The site on this acyl carrier protein from Bacteroidota poses a mixed chemical problem: exposed hydrophobic side chains lie among aspartates and glutamates. Covering hydrophobic surface generally pays, but stripping water from a carboxylate is costly unless it finds another partner. Our binder is an antibody Fv. Every structure and binding effect here is computed, not measured.

Target: MQEKERYQKLKEIVKIYLPDDVSADSITMESNFTQDLNINSANLVDIVLDVEDKFDIMLENDDMDGMQTVRDALGIIDKKIAEK

Starting antibody: VH: EVQLVQSGAEVKKPGASVKVSCKASGYTFTKYIMHWVRQAPGQGLEWIGGINPRNGLKKYRRKFQGRVTMTADTSTSTVYMELSSLRSEDTAVYYCTRPLFGGALSYLGYWGQGTLVTVSS VL: DVQVTQSPSSLSASVGDRVTITCRSSQSTTVFGGIQFLSWYLHKPGKAPQLLIYGASNRASGVPDRFSGSGSGTDFTLTISSLQPEDFATYYCLQQGLYTGTFGQGTKVEIK

Predicted complex (target, then binder):
């Protein structure tokens, strides 16, 4: 799976949880889930569950603590895929 | 109204297996991980494992690995927990429980009524 | 596995007393840079556990104001500001991950 494909799949997941006043077009690698995209904490956990499902990986609390931006999430996804 | 309704009490011999059901209603079944927690007489609460009904991903506490199997049936909105090679120390009340929000494993807000499993010779 | 230790294991108190229970996790409960995957439960014999506090400090719906939680990272406190007769129960903290959980050993609160 190519990096561009992983990024696009992650964007599709994040888009589901955007509040109505945030456009999916505003998502970038540097977007902070809470500060830039206004995603609430309950939906962050839902994003993690959807990521586990999409990429067939298991995430742990330390991984979630390091997930503040889209780039952070991609890095964790890549790490967990490599560890399979 | 969220409801978790568990199967009835079971009496088993050591070495047998037990399968406890938990039927969910009042919410979108596939959006929340279902957890299982038990309490043996005179003991504290003990987490056993959890299952994500959407994709079947599951994880068990290490001490139960190899003896517990969790499954989900989305057509009936029912989660099952099967515990094999039963021992007397497995005598406990078993609860299914669902997180308060987000579908995620954060805070266990909804609980089934409990299922007593008694293991005696 | 994460170890979670409560203190004390039991206590006796009178109605109106302030009760403090502590919970220590062997690993940080912090996720997403600020969310505490730590919750507190009340459990009475013959009843399902009841969520009292989520996210270390948020009262669940219907929980009286006398219950409060505090702490972050690894050290947490549940406080009952004025103990009532219905507060006789065993209290548990729970450290969670996505699919995992570790309960503390419990604190039994007995009314004198």
């Amino acid at each position: 799976m190519q990096e561009k494909e992983r990024y696009q799949k992650l964007k599709e997941i994040v888009k589901i949880y955007l509040p109505d006043d945030v456009s999916a077009d505003s998502i970038t690698m540097e977007s902070n889930f809470t500060q830039d995209l206004n995603i609430n904490s309950a939906n962050l956990v839902d994003i993690v569950l959807d990521v586990e499902d999409k990429f067939d990986i298991m995430l742990e609390n330390d991984d979630m603590d390091g997930m503040q931006t889209v780039r952070d999430a991609l890095g964790i996804i890549d790490k967990k895929i490599a560890e399979k | 109204e969220v409801q978790l309704v568990q199967s009835g009490a079971e009496v088993k011999k050591p070495g047998a297996s037990v399968k406890v059901s938990c039927k969910a209603s009042g919410y979108t079944f596939t959006k929340y991980i279902m957890h299982w927690v038990r309490q043996a007489p005179g003991q504290g609460l003990e987490w056993i494992g959890g299952i994500n009904p959407r994709n079947g991903l599951k994880k068990y506490r290490r001490k139960f690995q190899g003896r517990v199997t969790m499954t989900a049936d989305t057509s009936t909105s029912t989660v099952y927990m099967e515990l094999s090679s039963l021992r007397s120390e497995d005598t406990a009340v078993y609860y299914c429980t669902r997180p308060l929000f987000g579908g995620a494993l954060s805070y266990l807000g909804y609980w089934g009524q409990g299922t007593l499993v008694t293991v005696s010779s | 596995d994460v170890q979670v230790t409560q203190s004390p294991s039991s206590l006796s108190a009178s109605v109106g007393d302030r009760v403090t229970i502590t919970c220590r996790s062997s690993q940080s409960t912090t996720v997403f840079g600020g969310i505490q995957f730590l919750s507190w439960y009340l459990h009475k014999p013959g009843k399902a556990p009841q969520l009292l506090i989520y996210g270390a400090s948020n009262r669940a719906s219907g929980v009286p104001d006398r219950f409060s939680g505090s702490g972050s990272g690894t050290d947490f406190t549940l406080t009952i500001s004025s103990l009532q007769p219905e507060d006789f129960a065993t209290y548990y903290c729970l450290q969670q991950g996505l699919y995992t959980g570790t309960f503390g050993q419990g604190t039994k609160v007995e009314i004198k």

The prefixes H: and L: mark the heavy and light chains, numbered sequentially; unprefixed residues belong to the target. At the start, CDR-L1 and CDR-L3 cover the hydrophobic patch of L44, V45, V48, L49 and M64, while CDR-H2 sits beside the acidic D50 and E52. Each design is built on the best design so far and compared with it, and only improvements are carried forward.

## Design 1: H:N55→R, L:F32→N

Predicted binding after H:N55→R and L:F32→N is much weaker. H:N55 only grazes D53, but L:F32 lies against L44, V45, V48 and M64 and shares a backbone hydrogen bond with M64. The mutant cannot be placed reliably. Exchanging that ring for a small polar amide is the likelier cause, although the mutations are not separated.

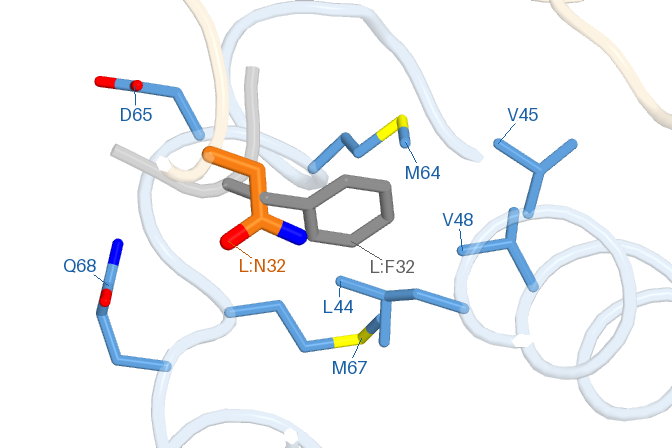
L:F32→N near L44, V45, V48 and M64, with the old side chain gray, the new one orange and target residues blue. The close-ups each come from a single predicted structure, whose polar contacts are dashed; the text goes by what most predictions agree on, which may be fewer bonds.

## Design 2: L:L98→F

My read on the prediction for L:L98→F is a probable loss in affinity. The leucine fits among V48, L49, E52 and M64, and with phenylalanine no dependable binding geometry emerges. Both are hydrophobic, so the difficulty is presumably shape: a flat ring fills space differently from a branched chain.

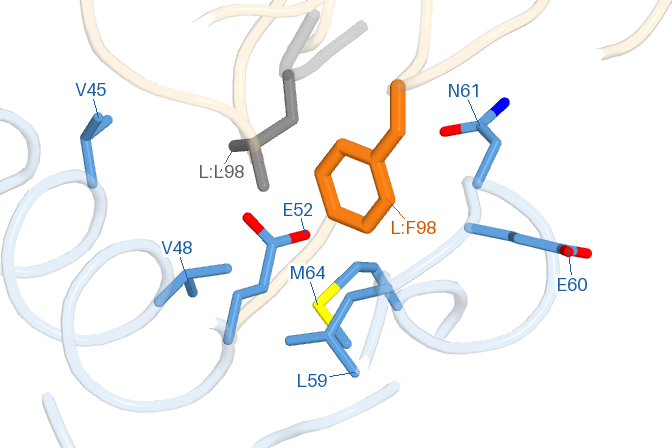
L:L98→F with V48, E52 and M64.

## Design 3: L:G97→Q

The computed effect of L:G97→Q on binding is unfavorable. Both residues merely brush N61, so contacts do not explain the loss. Glycine may permit a backbone conformation that CDR-L3 needs.

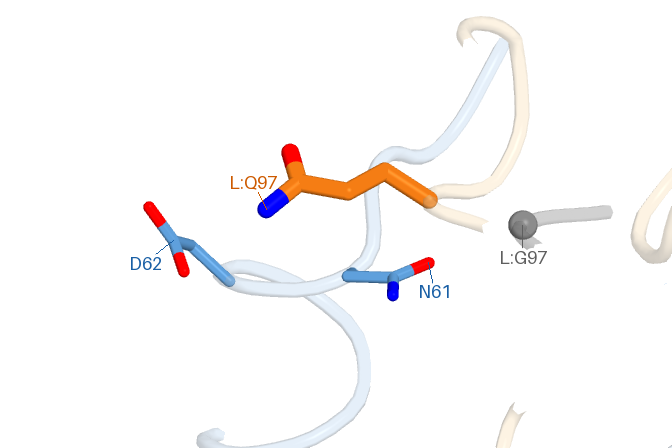
L:G97→Q beside N61 and D62.

## Design 4: H:I33→W, L:G33→A

Modelled binding after H:I33→W and L:G33→A is about the same. Tryptophan rests against L49, which isoleucine hardly reaches, while L:A33 lacks the glycine's backbone hydrogen bond to D65. The antibody shifts: the H:A104 backbone gains a bond to D46, L:V31 leaves N61 and M64, and L:F32 loses its backbone bond to M64. Gains and losses may cancel, and neither mutation is kept.

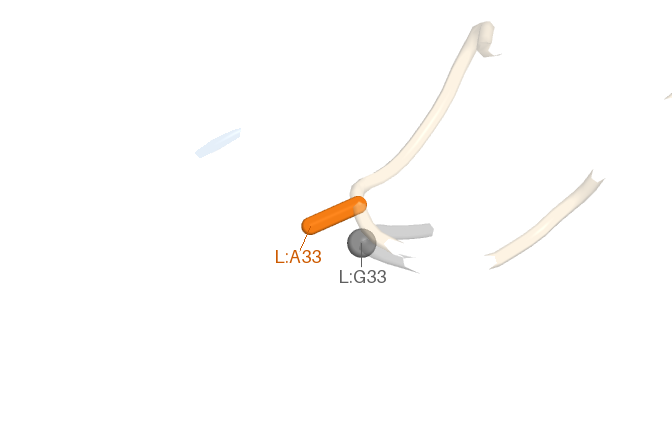
L:G33→A, with the old binder superimposed on the new pose.

## Design 5: H:R54→K, L:L98→V

The prediction for H:R54→K with L:L98→V reads as a probable loss in affinity. Lysine preserves the salt bridge to D50. Valine, a carbon shorter than leucine, keeps M64 but no longer reaches V48, L49 or E52. That lost packing is a plausible cause, though lysine may contribute.

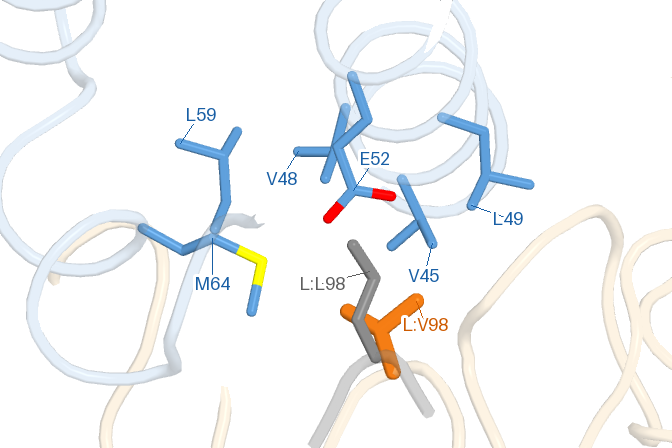
L:L98→V with V48, L49, E52 and M64.

## Design 6: H:L57→K, L:F37→W

The computed effect of H:L57→K with L:F37→W on binding is strongly favorable. H:L57 leans on E52, whereas lysine lies along D56 and M58 and forms a salt bridge with D56. Lysine suits such a border, offering methylenes for packing and a charged tip for the acid.

L:W37 keeps the phenylalanine's contact with M64 but not with V45, and H:L105 now meets S41. The salt bridge is an attractive explanation, but the credit belongs to the pair, and both are carried forward.

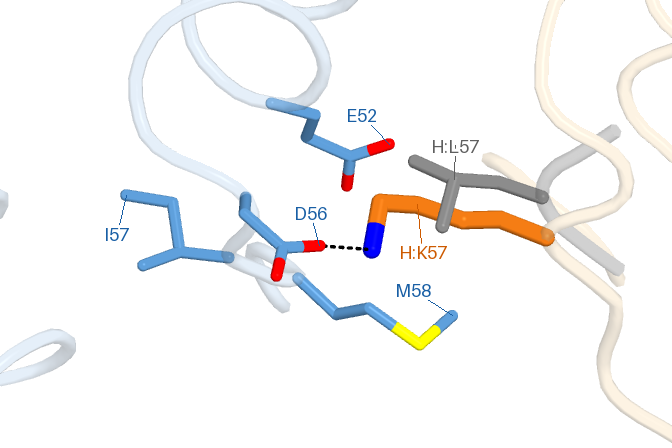
H:L57→K with E52, D56 and M58.

## Design 7: H:K59→Y, L:I35→F

Binding after H:K59→Y and L:I35→F is predicted to be much weaker. In the best design so far, H:K59 forms a salt bridge with E60 and L:I35 rests on S41. Tyrosine removes the charge and phenylalanine adds bulk. Either could be responsible, and the modelled complex is too uncertain to say which.

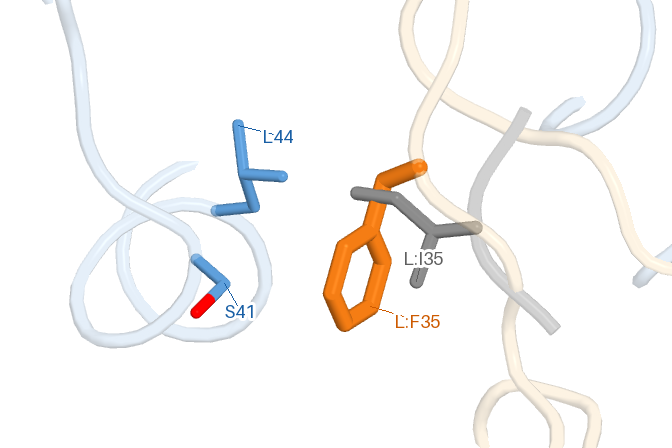
L:I35→F beside S41 and L44.

## Design 8: L:Q96→L

My read on L:Q96→L is a large loss in predicted affinity. Glutamine makes a backbone hydrogen bond with N61, while leucine holds no lasting contact. L:L98 picks up L59 and a backbone bond to N61, and H:A104 meets L49, but packing is lost between H:K57 and D56, L:T30 and D65, and L:V31 and N61. Such widespread changes suggest that glutamine helps position the loops.

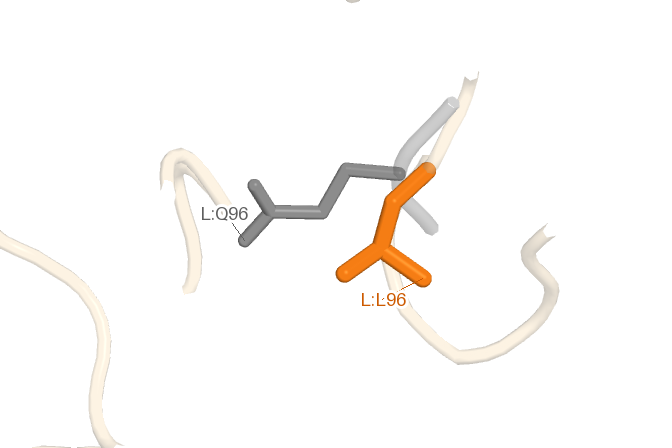
L:Q96→L, with no target residue near enough to draw.

## Design 9: H:N52→E, L:F32→Y

The modelled effect of H:N52→E with L:F32→Y on binding is strongly unfavorable. No trustworthy arrangement is found, so we reason from the old contacts. H:N52 skims L49, and glutamate there brings negative charge toward an acidic surface. Tyrosine adds a hydroxyl to the ring that covers L44, V45, V48 and M64. As in design 1, polarity may be unwelcome there, but again a second mutation clouds the inference.

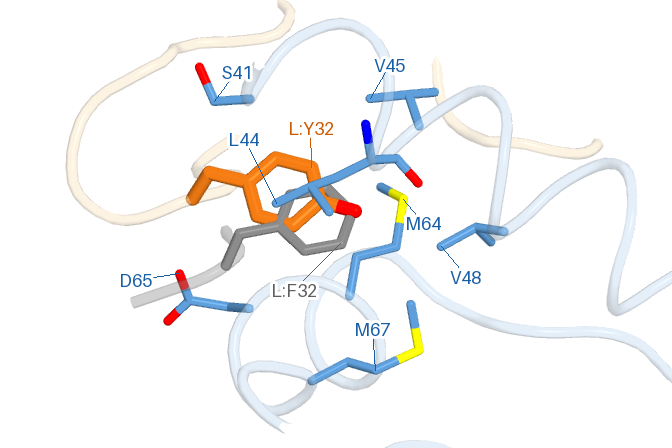
L:F32→Y with L44, V45, V48 and M64.

## Design 10: L:G34→A, L:L98→F

Computed binding after L:G34→A and L:L98→F is weaker. Alanine loses the glycine's faint touch on D65. Phenylalanine can be placed this time, contacting V45, V48 and M64 where leucine contacts L49 and M64, and L:F32 gains M67. Extra hydrophobic contact evidently guarantees nothing: both designs with L:F98 lose, although alanine may share the blame here.

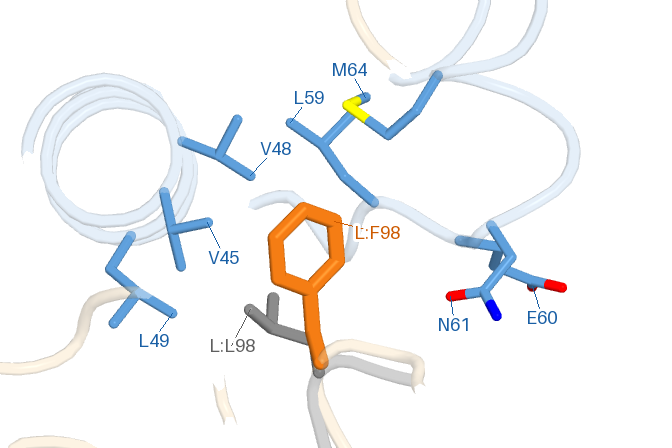
L:L98→F with V45, V48, L49 and M64.

## Design 11: H:F101→Y

I read the prediction for H:F101→Y as a probable gain in affinity. Phenylalanine scarcely reaches A42 and tyrosine has no persistent target contact, so the interface offers no explanation. Perhaps the hydroxyl suits a partly exposed position in CDR-H3. The mutation is carried forward.

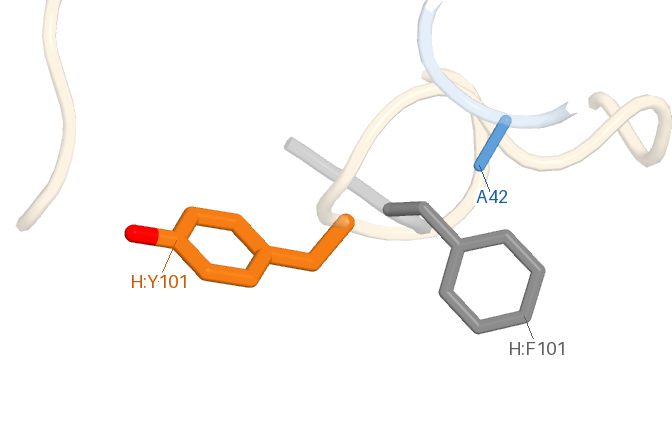
H:F101→Y near A42.

## Design 12: H:A104→G

The predicted effect of H:A104→G on binding is essentially null. Alanine by now makes no stable contact, while glycine forms a backbone-to-backbone hydrogen bond with S41. A new bond need not be a net gain, since it may simply replace bonds to water. Alanine stays.

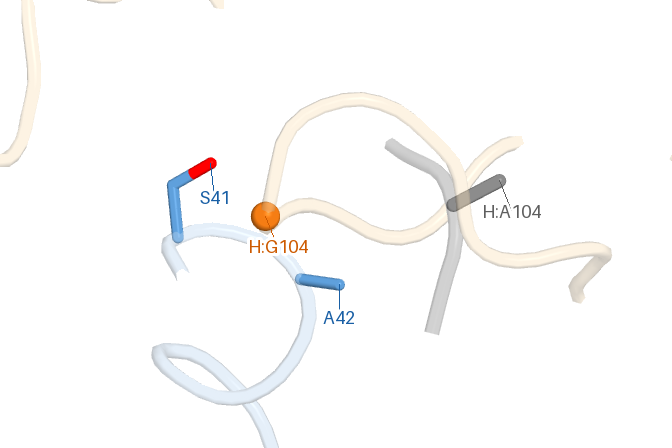
H:A104→G near S41 and A42, with the old binder superimposed on the new pose.

## Design 13: L:Q36→D

Expected binding after L:Q36→D is about the same. Neither residue engages the target consistently, which may be why an added negative charge is tolerated. Glutamine stays.

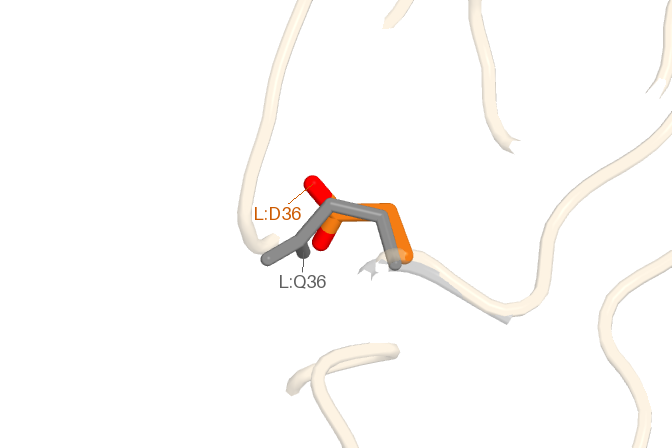
L:Q36→D, with no target residue within drawing range.

## Design 14: H:L100→N, H:A104→G

My read on the prediction for H:L100→N with H:A104→G is a probable gain in affinity. Neither H:L100 nor H:N100 holds on to the target. Glycine again bonds to the S41 backbone, and H:Y101 now settles against L49.

Because glycine alone makes little difference in design 12, asparagine appears to matter, by itself or together with glycine, possibly by reshaping CDR-H3. Both mutations are carried forward.

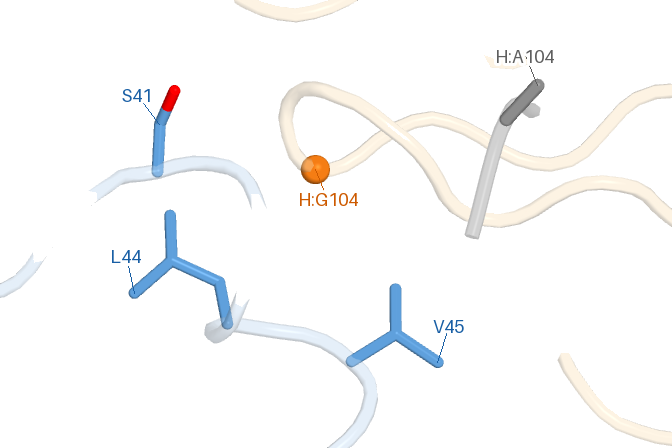
H:A104→G near S41, L44 and V45, with the old binder superimposed on the new pose.

## Design 15: H:N55→H, L:V31→H

The computed effect of H:N55→H with L:V31→H on binding is strongly unfavorable. H:H55 touches D53 but lacks the asparagine's hydrogen bond to it. L:H31 keeps the valine's packing against N61 and M64 and adds hydrogen bonds to D65 and the N61 backbone. However, L:G33 and L:Q96 lose their backbone bonds to D65 and N61, and L:F32 leaves V45. The light-chain histidine may gain its partners at its neighbors' expense.

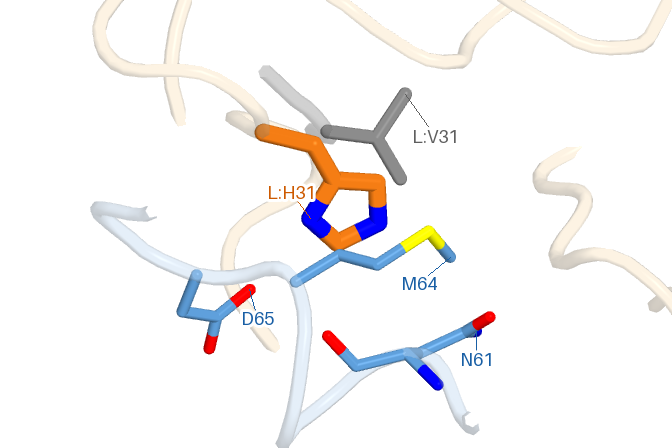
L:V31→H with N61, M64 and D65.

## Design 16: H:G104→Y

Predicted binding after H:G104→Y is weaker. Tyrosine lies against S41, but the backbone hydrogen bond disappears. The large side chain probably prevents the close approach that glycine allows.

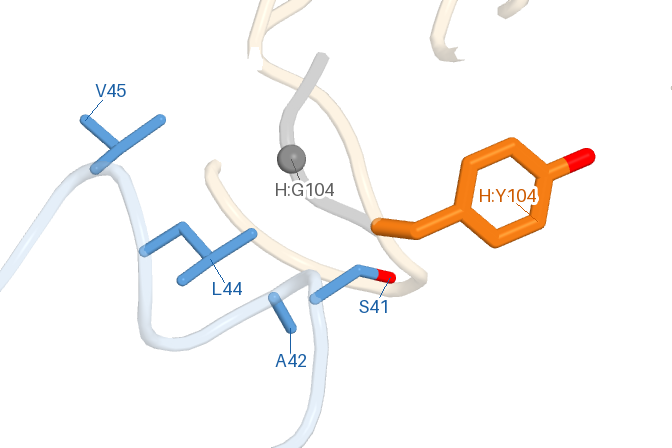
H:G104→Y with S41, A42, L44 and V45.

## Design 17: H:R54→K, L:W37→L

The prediction for H:R54→K with L:W37→L reads as a probable loss in affinity. Arginine's broad guanidinium group bridges both D50 and D53, while lysine retains only D53. Tryptophan, which now covers V45 and M64, gives way to a leucine that just grazes N61 and M64, and L:L98 loses V48. Both mutations remove contacts, so either may account for the loss.

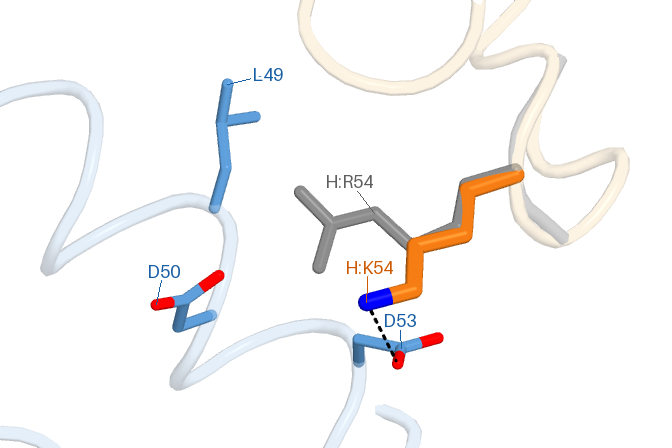
H:R54→K with L49, D50 and D53.

## What the target wants

Design 14 is the best overall, with a confidently modelled interface and predicted binding far better than at the start. It carries H:L57→K, H:L100→N, H:F101→Y, H:A104→G and L:F37→W.

Final antibody: VH: EVQLVQSGAEVKKPGASVKVSCKASGYTFTKYIMHWVRQAPGQGLEWIGGINPRNGKKKYRRKFQGRVTMTADTSTSTVYMELSSLRSEDTAVYYCTRPNYGGGLSYLGYWGQGTLVTVSS VL: DVQVTQSPSSLSASVGDRVTITCRSSQSTTVFGGIQWLSWYLHKPGKAPQLLIYGASNRASGVPDRFSGSGSGTDFTLTISSLQPEDFATYYCLQQGLYTGTFGQGTKVEIK

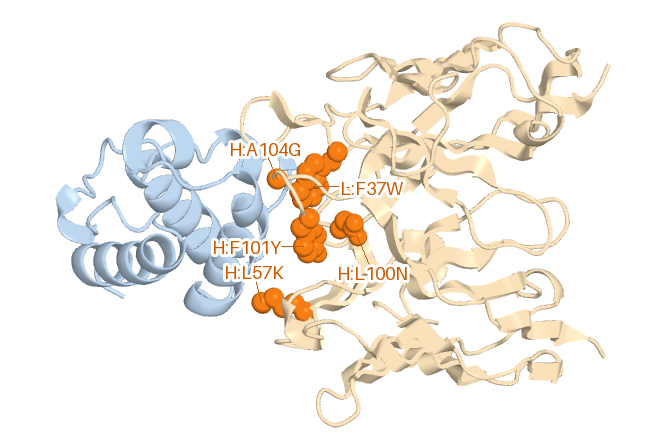
The final complex, with the target pale blue, the binder pale orange and side chains that differ from the start as orange spheres.

The predictions favor a closely fitted hydrophobic center: phenylalanine at L:32, leucine at L:98 and an aromatic ring at L:37, covering the patch around V45, V48 and M64, with H:Y101 against V45 and L49. Along the acidic border they favor positive side chains, with H:R54 at D50 and D53, H:K57 at D56 and H:K59 at E60, supported by hydrogen bonds from H:N55 to D53 and L:Y99 to E52.

They also favor loops that bring their backbones close, with H:G104 at S41 (accompanied by H:N100), L:G33 at D65, and L:Q96 at N61 beside a retained L:G97. They disfavor leucine at L:96, a ring at L:98 and bulk at H:104. More tentatively, because the evidence comes from paired mutations, they argue against polarity at L:32, a shorter side chain at L:98, lysine at H:54, a less positive CDR-H2, and new hydrogen bonds that displace existing ones.